Target, a DUF4232 domain-containing protein from Streptomyces antimycoticus: MDYDGQQTARVVLKNTGTADCTMVGFPGLQLQTAHGDTWDLPRSHAKPKPVRLSEGERVGFDITLLASTHDDDRKFEPNQVVITPPNERRNLLLDWPYGGALLDQSGATHPGTYLGPVSAAE

Starting nanobody, numbered sequentially along its chain: QVQLVESGGGLVQAGGSLRLSCAASRSIPRIDIMGWYRQAPGKQRELVADIRIDGNTLYADSVKGRFTIARDNAKNTAYLQMNSLKPEDTAVYYCNALRGTEVEWYLWGQGTQVTVSS

Predicted starting complex, target first:
Amino acid sequence: MDYDGQQTARVVLKNTGTADCTMVGFPGLQLQTAHGDTWDLPRSHAKPKPVRLSEGERVGFDITLLASTHDDDRKFEPNQVVITPPNERRNLLLDWPYGGALLDQSGATHPGTYLGPVSAAE
Amino acid sequence: QVQLVESGGGLVQAGGSLRLSCAASRSIPRIDIMGWYRQAPGKQRELVADIRIDGNTLYADSVKGRFTIARDNAKNTAYLQMNSLKPEDTAVYYCNALRGTEVEWYLWGQGTQVTVSS
């Protein structure tokens, strides 16, 4: 982690299909503001590992978050989030469950807000 | 702003007490479970206590009778009252907030150090 004050969110999804599947890689994740602005989050450097799922089993991934802390920061205020699981066309549109603003680093090479790969939920 | 803030850690003598607070942003509309985990050096993070929005609680066996968890839903804040502290309670204590049922969202705090001296 390159920044002080980062927090980790973990998103856990359930396999609702009727067949076993294997997921590997990173989800797609796009943050959206109430005004239609979007930010596609970059991936961490972590190495993905395959996750096998039976019906009803769960898979998760981490989001590392860097909140805005100063009045003059460029801010991104998420309202909704679009999640695309690895190797799937379908996406999930979800309400962003947290408050506050992130530091807007959409143009940065090494932002403090980024995605981890899918892993077993436990 | 910071999404989940722990406070109340510190150094205390064995037999003493501390009260930890975990404040979540009030803009988070519903937190189903708030909880405390701890991690001592070289050990895995373990559940200490959690409390559901309906008030139901769960405690690790090692803290039953000594620790009490409570929450104030209007403030989106959980409290861990830690009494009769032992050196074995020394750890970094992390707050965790869970929201959702079919898609579960977990948020971890940065942790607060608790050190119990003999």
């Amino acid at each position: 982690m390159d920044y002080d004050g980062q927090q980790t969110a973990r998103v856990v999804l359930k396999n609702t299909g009727t067949a076993d599947c294997t997921m590997v890689g990173f989800p797609g994740l796009q943050l959206q503001t109430a005004h239609g602005d979007t930010w596609d989050l970059p991936r961490s450097h972590a190495k993905p590992k395959p996750v096998r799922l039976s019906e009803g089993e769960r898979v998760g991934f981490d989001i590392t978050l860097l909140a805005s802390t100063h009045d003059d920061d460029r801010k991104f205020e998420p309202n909704q989030v679009v999640i695309t699981p690895p190797n799937e066309r379908r996406n999930l549109l979800l309400d962003w469950p947290y408050g506050g603003a992130l530091l807007d680093q959409s143009g940065a090479t090494h932002p403090g807000t980024y995605l981890g790969p899918v892993s077993a939920a436990e | 702003q910071v999404q989940l803030v722990e406070s109340g850690g510190g150094l205390v003598q064995a037999g003493g007490s501390l009260r930890l607070s975990c404040a979540a942003s009030r803009s988070i509309p519903r937190i189903d479970i708030m909880g405390w985990y701890r991690q001592a050096p070289g050990k895995q993070r373990e559940l200490v206590a959690d409390i559901r929005i309906d008030g139901n609680t769960l405690y690790a066996d090692s803290v039953k009778g000594r620790f009490t968890i409570a929450r104030d839903n209007a403030k989106n804040t959980a409290y861990l009252q830690m009494n009769s502290l032992k050196p074995e309670d020394t750890a970094v204590y992390y707050c965790n907030a869970l929201r959702g049922t079919e898609v579960e969202w977990y948020l971890w705090g940065q942790g607060t150090q608790v050190t119990v001296s003999s």

All structures and binding effects here come from computation, and none has been measured.

## Trial 1

What does Y106->G do in the nanobody's CDR3 loop?

Prediction: The calculation disfavors it. In the parent sequence, Y106 rests against target R10 and V12, and its backbone hydrogen-bonds to target R10 and Y98. With glycine, no reliable binding arrangement emerges, probably because the ring is gone and the backbone is more flexible.

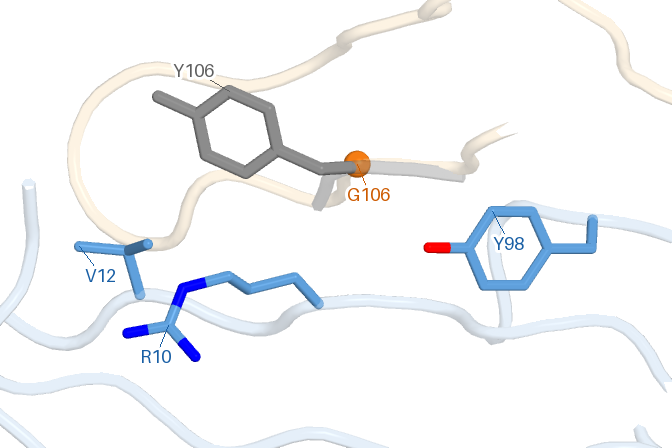
Y106->G near target R10, V12 and Y98, with the old side chain gray, the new one orange and target residues blue. Dashes in these pictures mark polar contacts in a single prediction; some don't hold up in repeat predictions, and the text doesn't count them.

## Trial 2

How does W105->Q, next door in CDR3, fare?

Prediction: It is predicted to impair binding. The tryptophan fills a hydrophobic patch of target V11, V81, I83, L94, W96, P97 and Y98. Smaller, polar glutamine seems a poor match for that surface, and the variant cannot be placed with confidence.

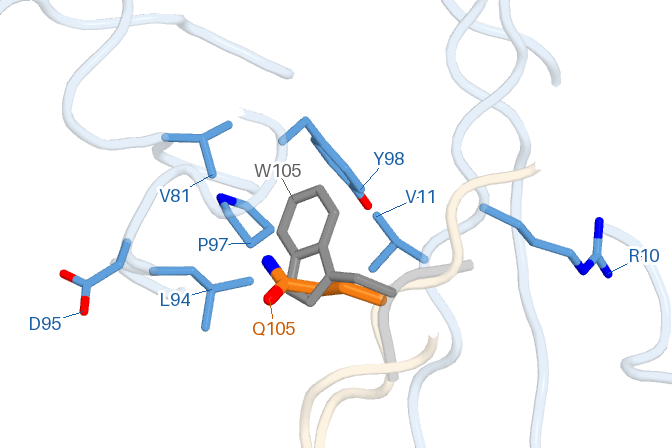
W105->Q with target V11, V81, L94, P97 and Y98.

## Trial 3

What happens when R99->H and W105->F are combined in CDR3?

Prediction: Predicted affinity falls. The parent's R99 leans on target P97 beside the patch that W105 occupies, while the variant's position on the target is uncertain. Both side chains have less reach, but their effects cannot be separated.

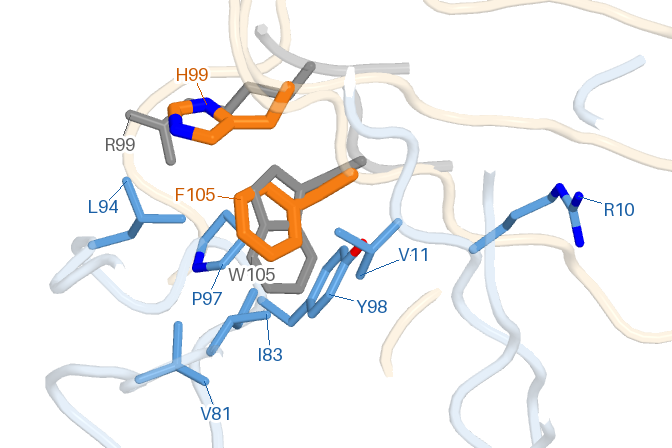
R99->H and W105->F with target V11, V81, I83, L94, P97 and Y98.

## Trial 4

What is the effect of E102->A in CDR3?

Prediction: This replacement is predicted to destabilize the complex. E102 only grazes target V12, yet the alanine variant has no dependable binding mode. So faint a contact does not explain the result.

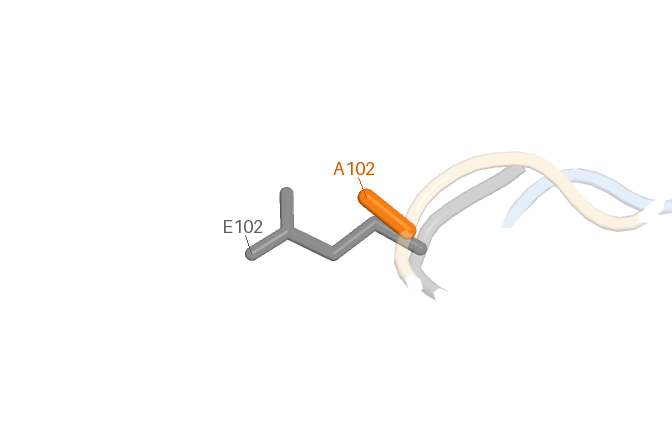
E102->A, with no target residue close enough to draw.

## Trial 5

How does CDR1 respond to I28->Y?

Prediction: Predicted affinity rises sharply, and this becomes the parent sequence. Isoleucine touches target Y98, whereas tyrosine reaches P97 as well, plausibly because a broad ring suits these two cyclic side chains. Binder S27 also gains a hydrogen bond to the backbone of target G100, although binder W105 loses touch with target I83 and W96.

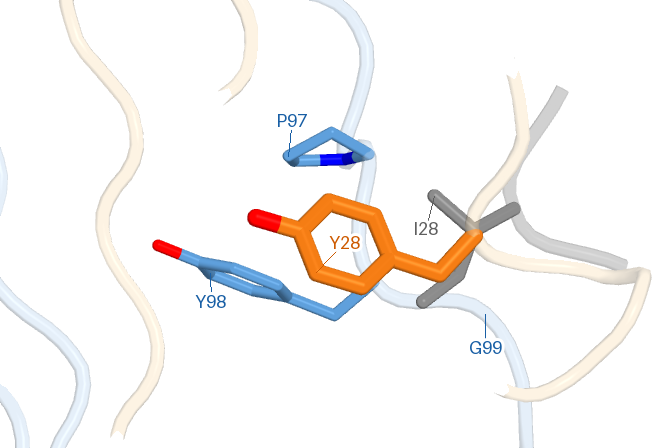
I28->Y with target P97, Y98 and G99.

## Trial 6

What does L107->Y do in CDR3?

Prediction: It is strongly disfavored by the calculation. The leucine nestles against target A9 and Y98, and with tyrosine no convincing complex forms in the model. The space may be too tight for a rigid ring.

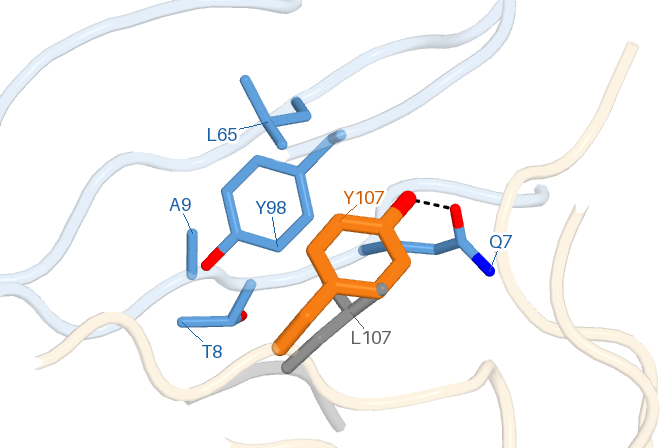
L107->Y with target Q7, T8, A9, L65 and Y98.

## Trial 7

What comes of pairing N56->S in CDR2 with V103->A in CDR3?

Prediction: The pair is predicted to improve binding, and both enter the parent sequence. Position 56 makes no lasting target contact either way. V103 presses against target L13 and L94, while alanine only brushes V11, V12, L13 and L94. Binder E102 now meets target L94, and binder R99 eases off target P97. A smaller residue may let the loop settle differently, but neither replacement can take the credit alone.

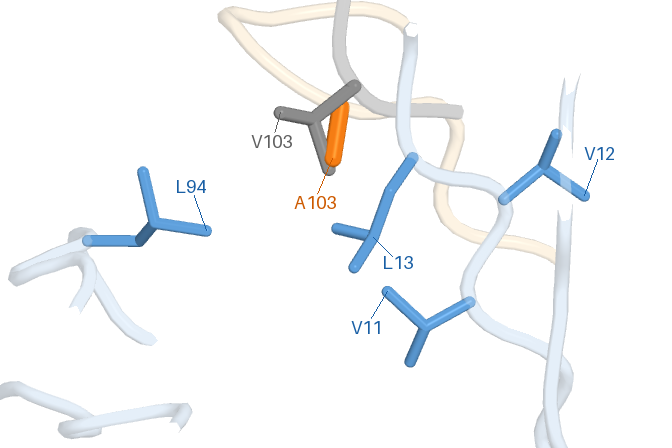
V103->A with target V11, V12, L13 and L94.

## Trial 8

What if E102->R reverses a charge in CDR3?

Prediction: Predicted affinity drops steeply. Arginine keeps the glutamate's contact with target L94 and adds a hydrogen bond to the backbone of target L93, while binder W105 regains target W96. These gains do not account for the drop. Since alanine was also disfavored here, the negative charge may matter.

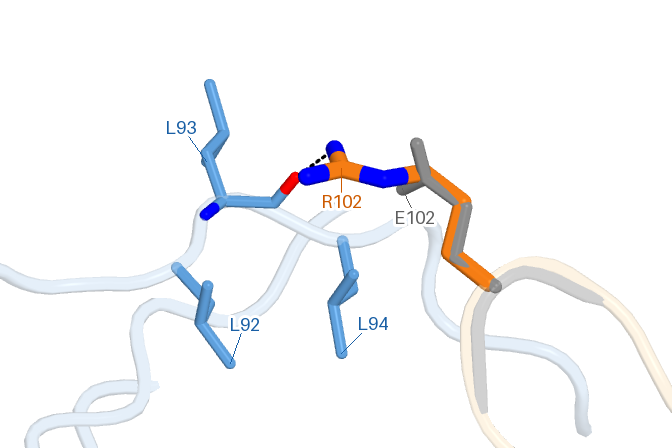
E102->R with target L92, L93 and L94.

## Trial 9

How does E104->I in CDR3 affect the complex?

Prediction: It is predicted to destabilize it greatly. E104 forms a salt bridge with target R58 and a backbone hydrogen bond with target V12. Isoleucine keeps the backbone bond and touches both residues, but cannot complement the arginine's charge, the likely cause. In CDR1, P29 gains contact with target Y98 and S27 loses target G99.

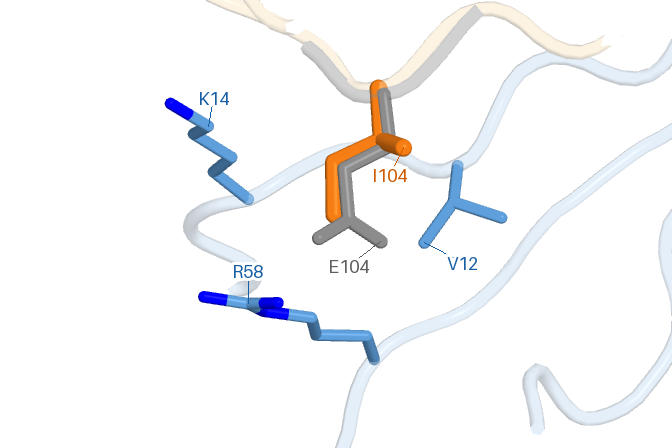
E104->I with target V12, K14 and R58.

## Trial 10

What does swapping isomers with L107->I do in CDR3?

Prediction: A large impairment of binding is predicted. Isoleucine retains target Y98 but touches Q7 in place of A9. Binder L4 loses its backbone hydrogen bond to target Q7, and binder S27 leaves target G99. Together with the tyrosine result, this suggests a site that selects for leucine's shape.

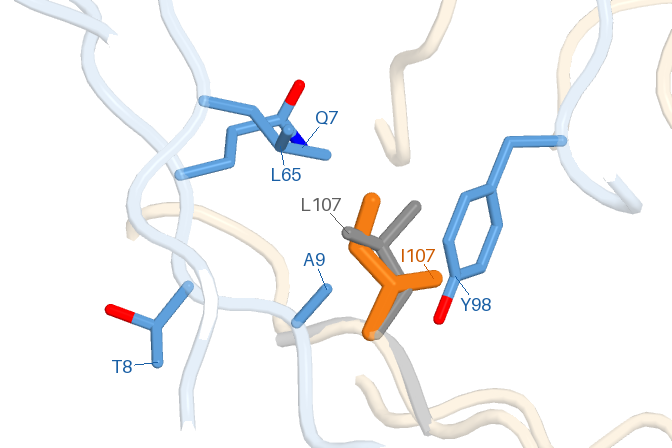
L107->I with target Q7, T8, A9, L65 and Y98.

## Trial 11

How does R99->Y fare in CDR3?

Prediction: The calculation disfavors it. Arginine now only skims target P97, whereas tyrosine lies against P97 and Y98. Binder W105 recovers target I83 and W96, and binder S27 loses target G99. The mostly added contacts leave the outcome unexplained.

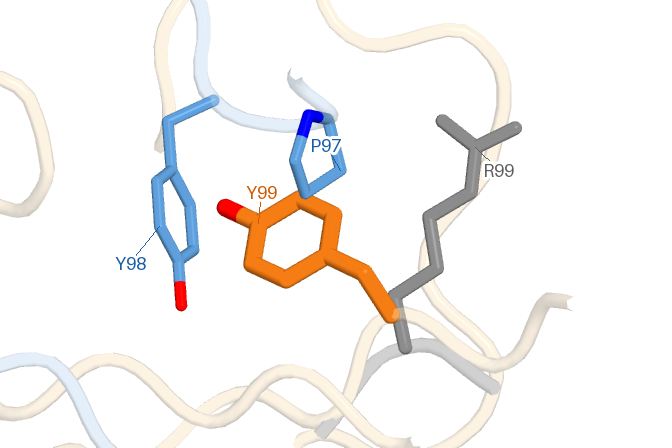
R99->Y with target P97 and Y98.

## Trial 12

What follows from Y28->K in CDR1?

Prediction: Predicted affinity falls a long way. The parent's tyrosine sits against target Y98, while the lysine variant finds no trustworthy placement. A flexible, charged chain is probably a poor substitute on a surface that accepts isoleucine and favors tyrosine.

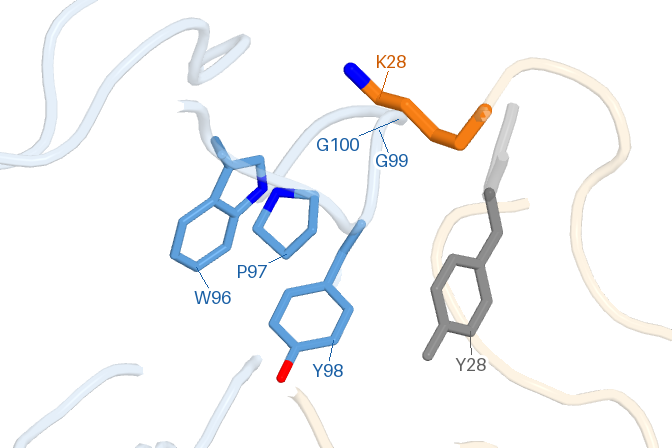
Y28->K, laid onto the parent's pose, with target W96, P97, Y98, G99 and G100.

## Trial 13

What does S27->T do in CDR1?

Prediction: Predicted binding is essentially unchanged, and the parent sequence keeps serine. Both residues touch target G99, but threonine lacks serine's hydrogen bond to the backbone of target G100. That bond therefore appears to contribute little.

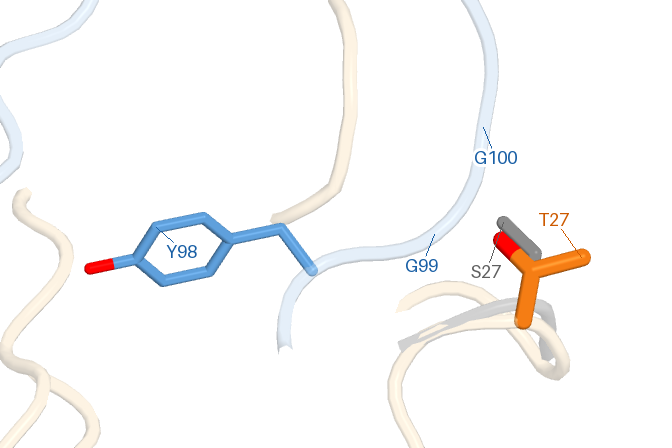
S27->T with target Y98, G99 and G100.

## Trial 14

What is the effect of G100->I in the nanobody's CDR3?

Prediction: It is predicted to stabilize the complex and joins the parent sequence. Neither residue makes steady contact with the target. Binder P29 gains contact with target Y98 and binder R99 with target P97, while binder S27 and W105 lose target G99 and V81, respectively. Isoleucine may act indirectly, restricting the loop and positioning its neighbors.

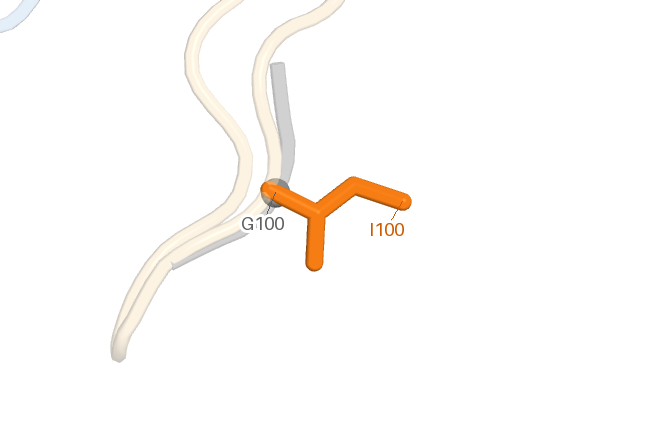
Binder G100->I, with no target residue close enough to draw.

## Trial 15

How does A103->G fare in CDR3?

Prediction: This replacement is predicted to impair binding. Alanine lightly touches target V11, V12, L13 and L94, and glycine keeps only faint contact with V12 and L13. The methyl group may supply a little hydrophobic cover or help steady the loop.

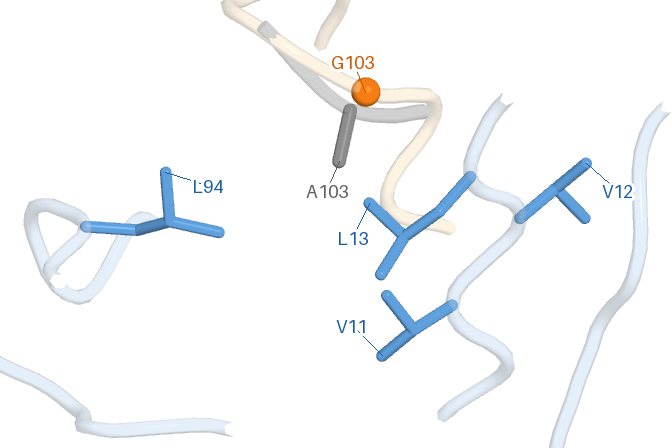
A103->G with target V11, V12, L13 and L94.

## Trial 16

What do S27->E in CDR1 and R99->Y in CDR3 do together?

Prediction: The combination is disfavored by the calculation. Serine merely brushes target Y98, G99 and G100, while glutamate hydrogen-bonds to the backbone of target G100. Tyrosine touches target P97 and Y98 but gives up arginine's hydrogen bond to the P97 backbone. Binder W105 gains target V81 and W96, and binder P29 loses target Y98. R99->Y was disfavored alone in an earlier parent, so it may contribute, but the glutamate's effect is unknown.

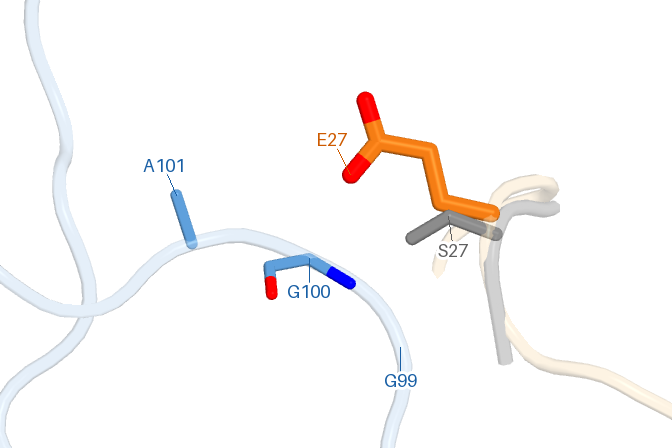
S27->E with target G99, G100 and A101.

## What the predictions favor

The best design comes from trial 14 and carries I28->Y, N56->S, G100->I and V103->A. Its interface is modelled with confidence, and its predicted binding is far better than the starting nanobody's.

Final sequence: QVQLVESGGGLVQAGGSLRLSCAASRSYPRIDIMGWYRQAPGKQRELVADIRIDGSTLYADSVKGRFTIARDNAKNTAYLQMNSLKPEDTAVYYCNALRITEAEWYLWGQGTQVTVSS

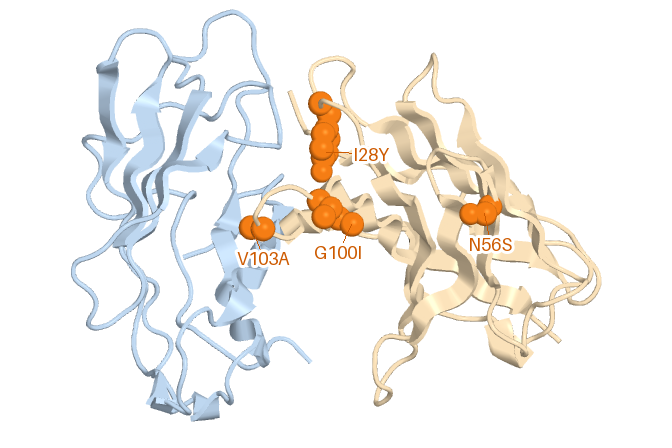
The final complex, with the target pale blue, the binder pale orange and side chains that differ from the start as orange spheres.

The predictions favor a binder that runs alongside the target's strand, with E104, Y106 and framework W108 making backbone hydrogen bonds to target V12, R10 and T8. Framework residues 1 to 4 add contacts at target Q7 and S68.

On that scaffold, they favor an acidic residue at binder 104 facing target R58, tryptophan at 105 on the hydrophobic patch, tyrosine at 106 over target R10 and V12, and leucine at 107 against target A9 and Y98. The target's P97 and Y98 are best met by tyrosine at binder 28, with P29 and R99 alongside. In the CDR3 loop, glutamate at 102, isoleucine at 100 and alanine at 103 are favored, though alanine's advantage over valine was seen only with N56->S.

The calculations argue against glycine at binder 103 or 106, glutamine at 105, lysine at 28, tyrosine at 99, losing either glutamate at 102 or 104, and reshaping L107. Added contacts alone are a poor guide to predicted affinity on this target.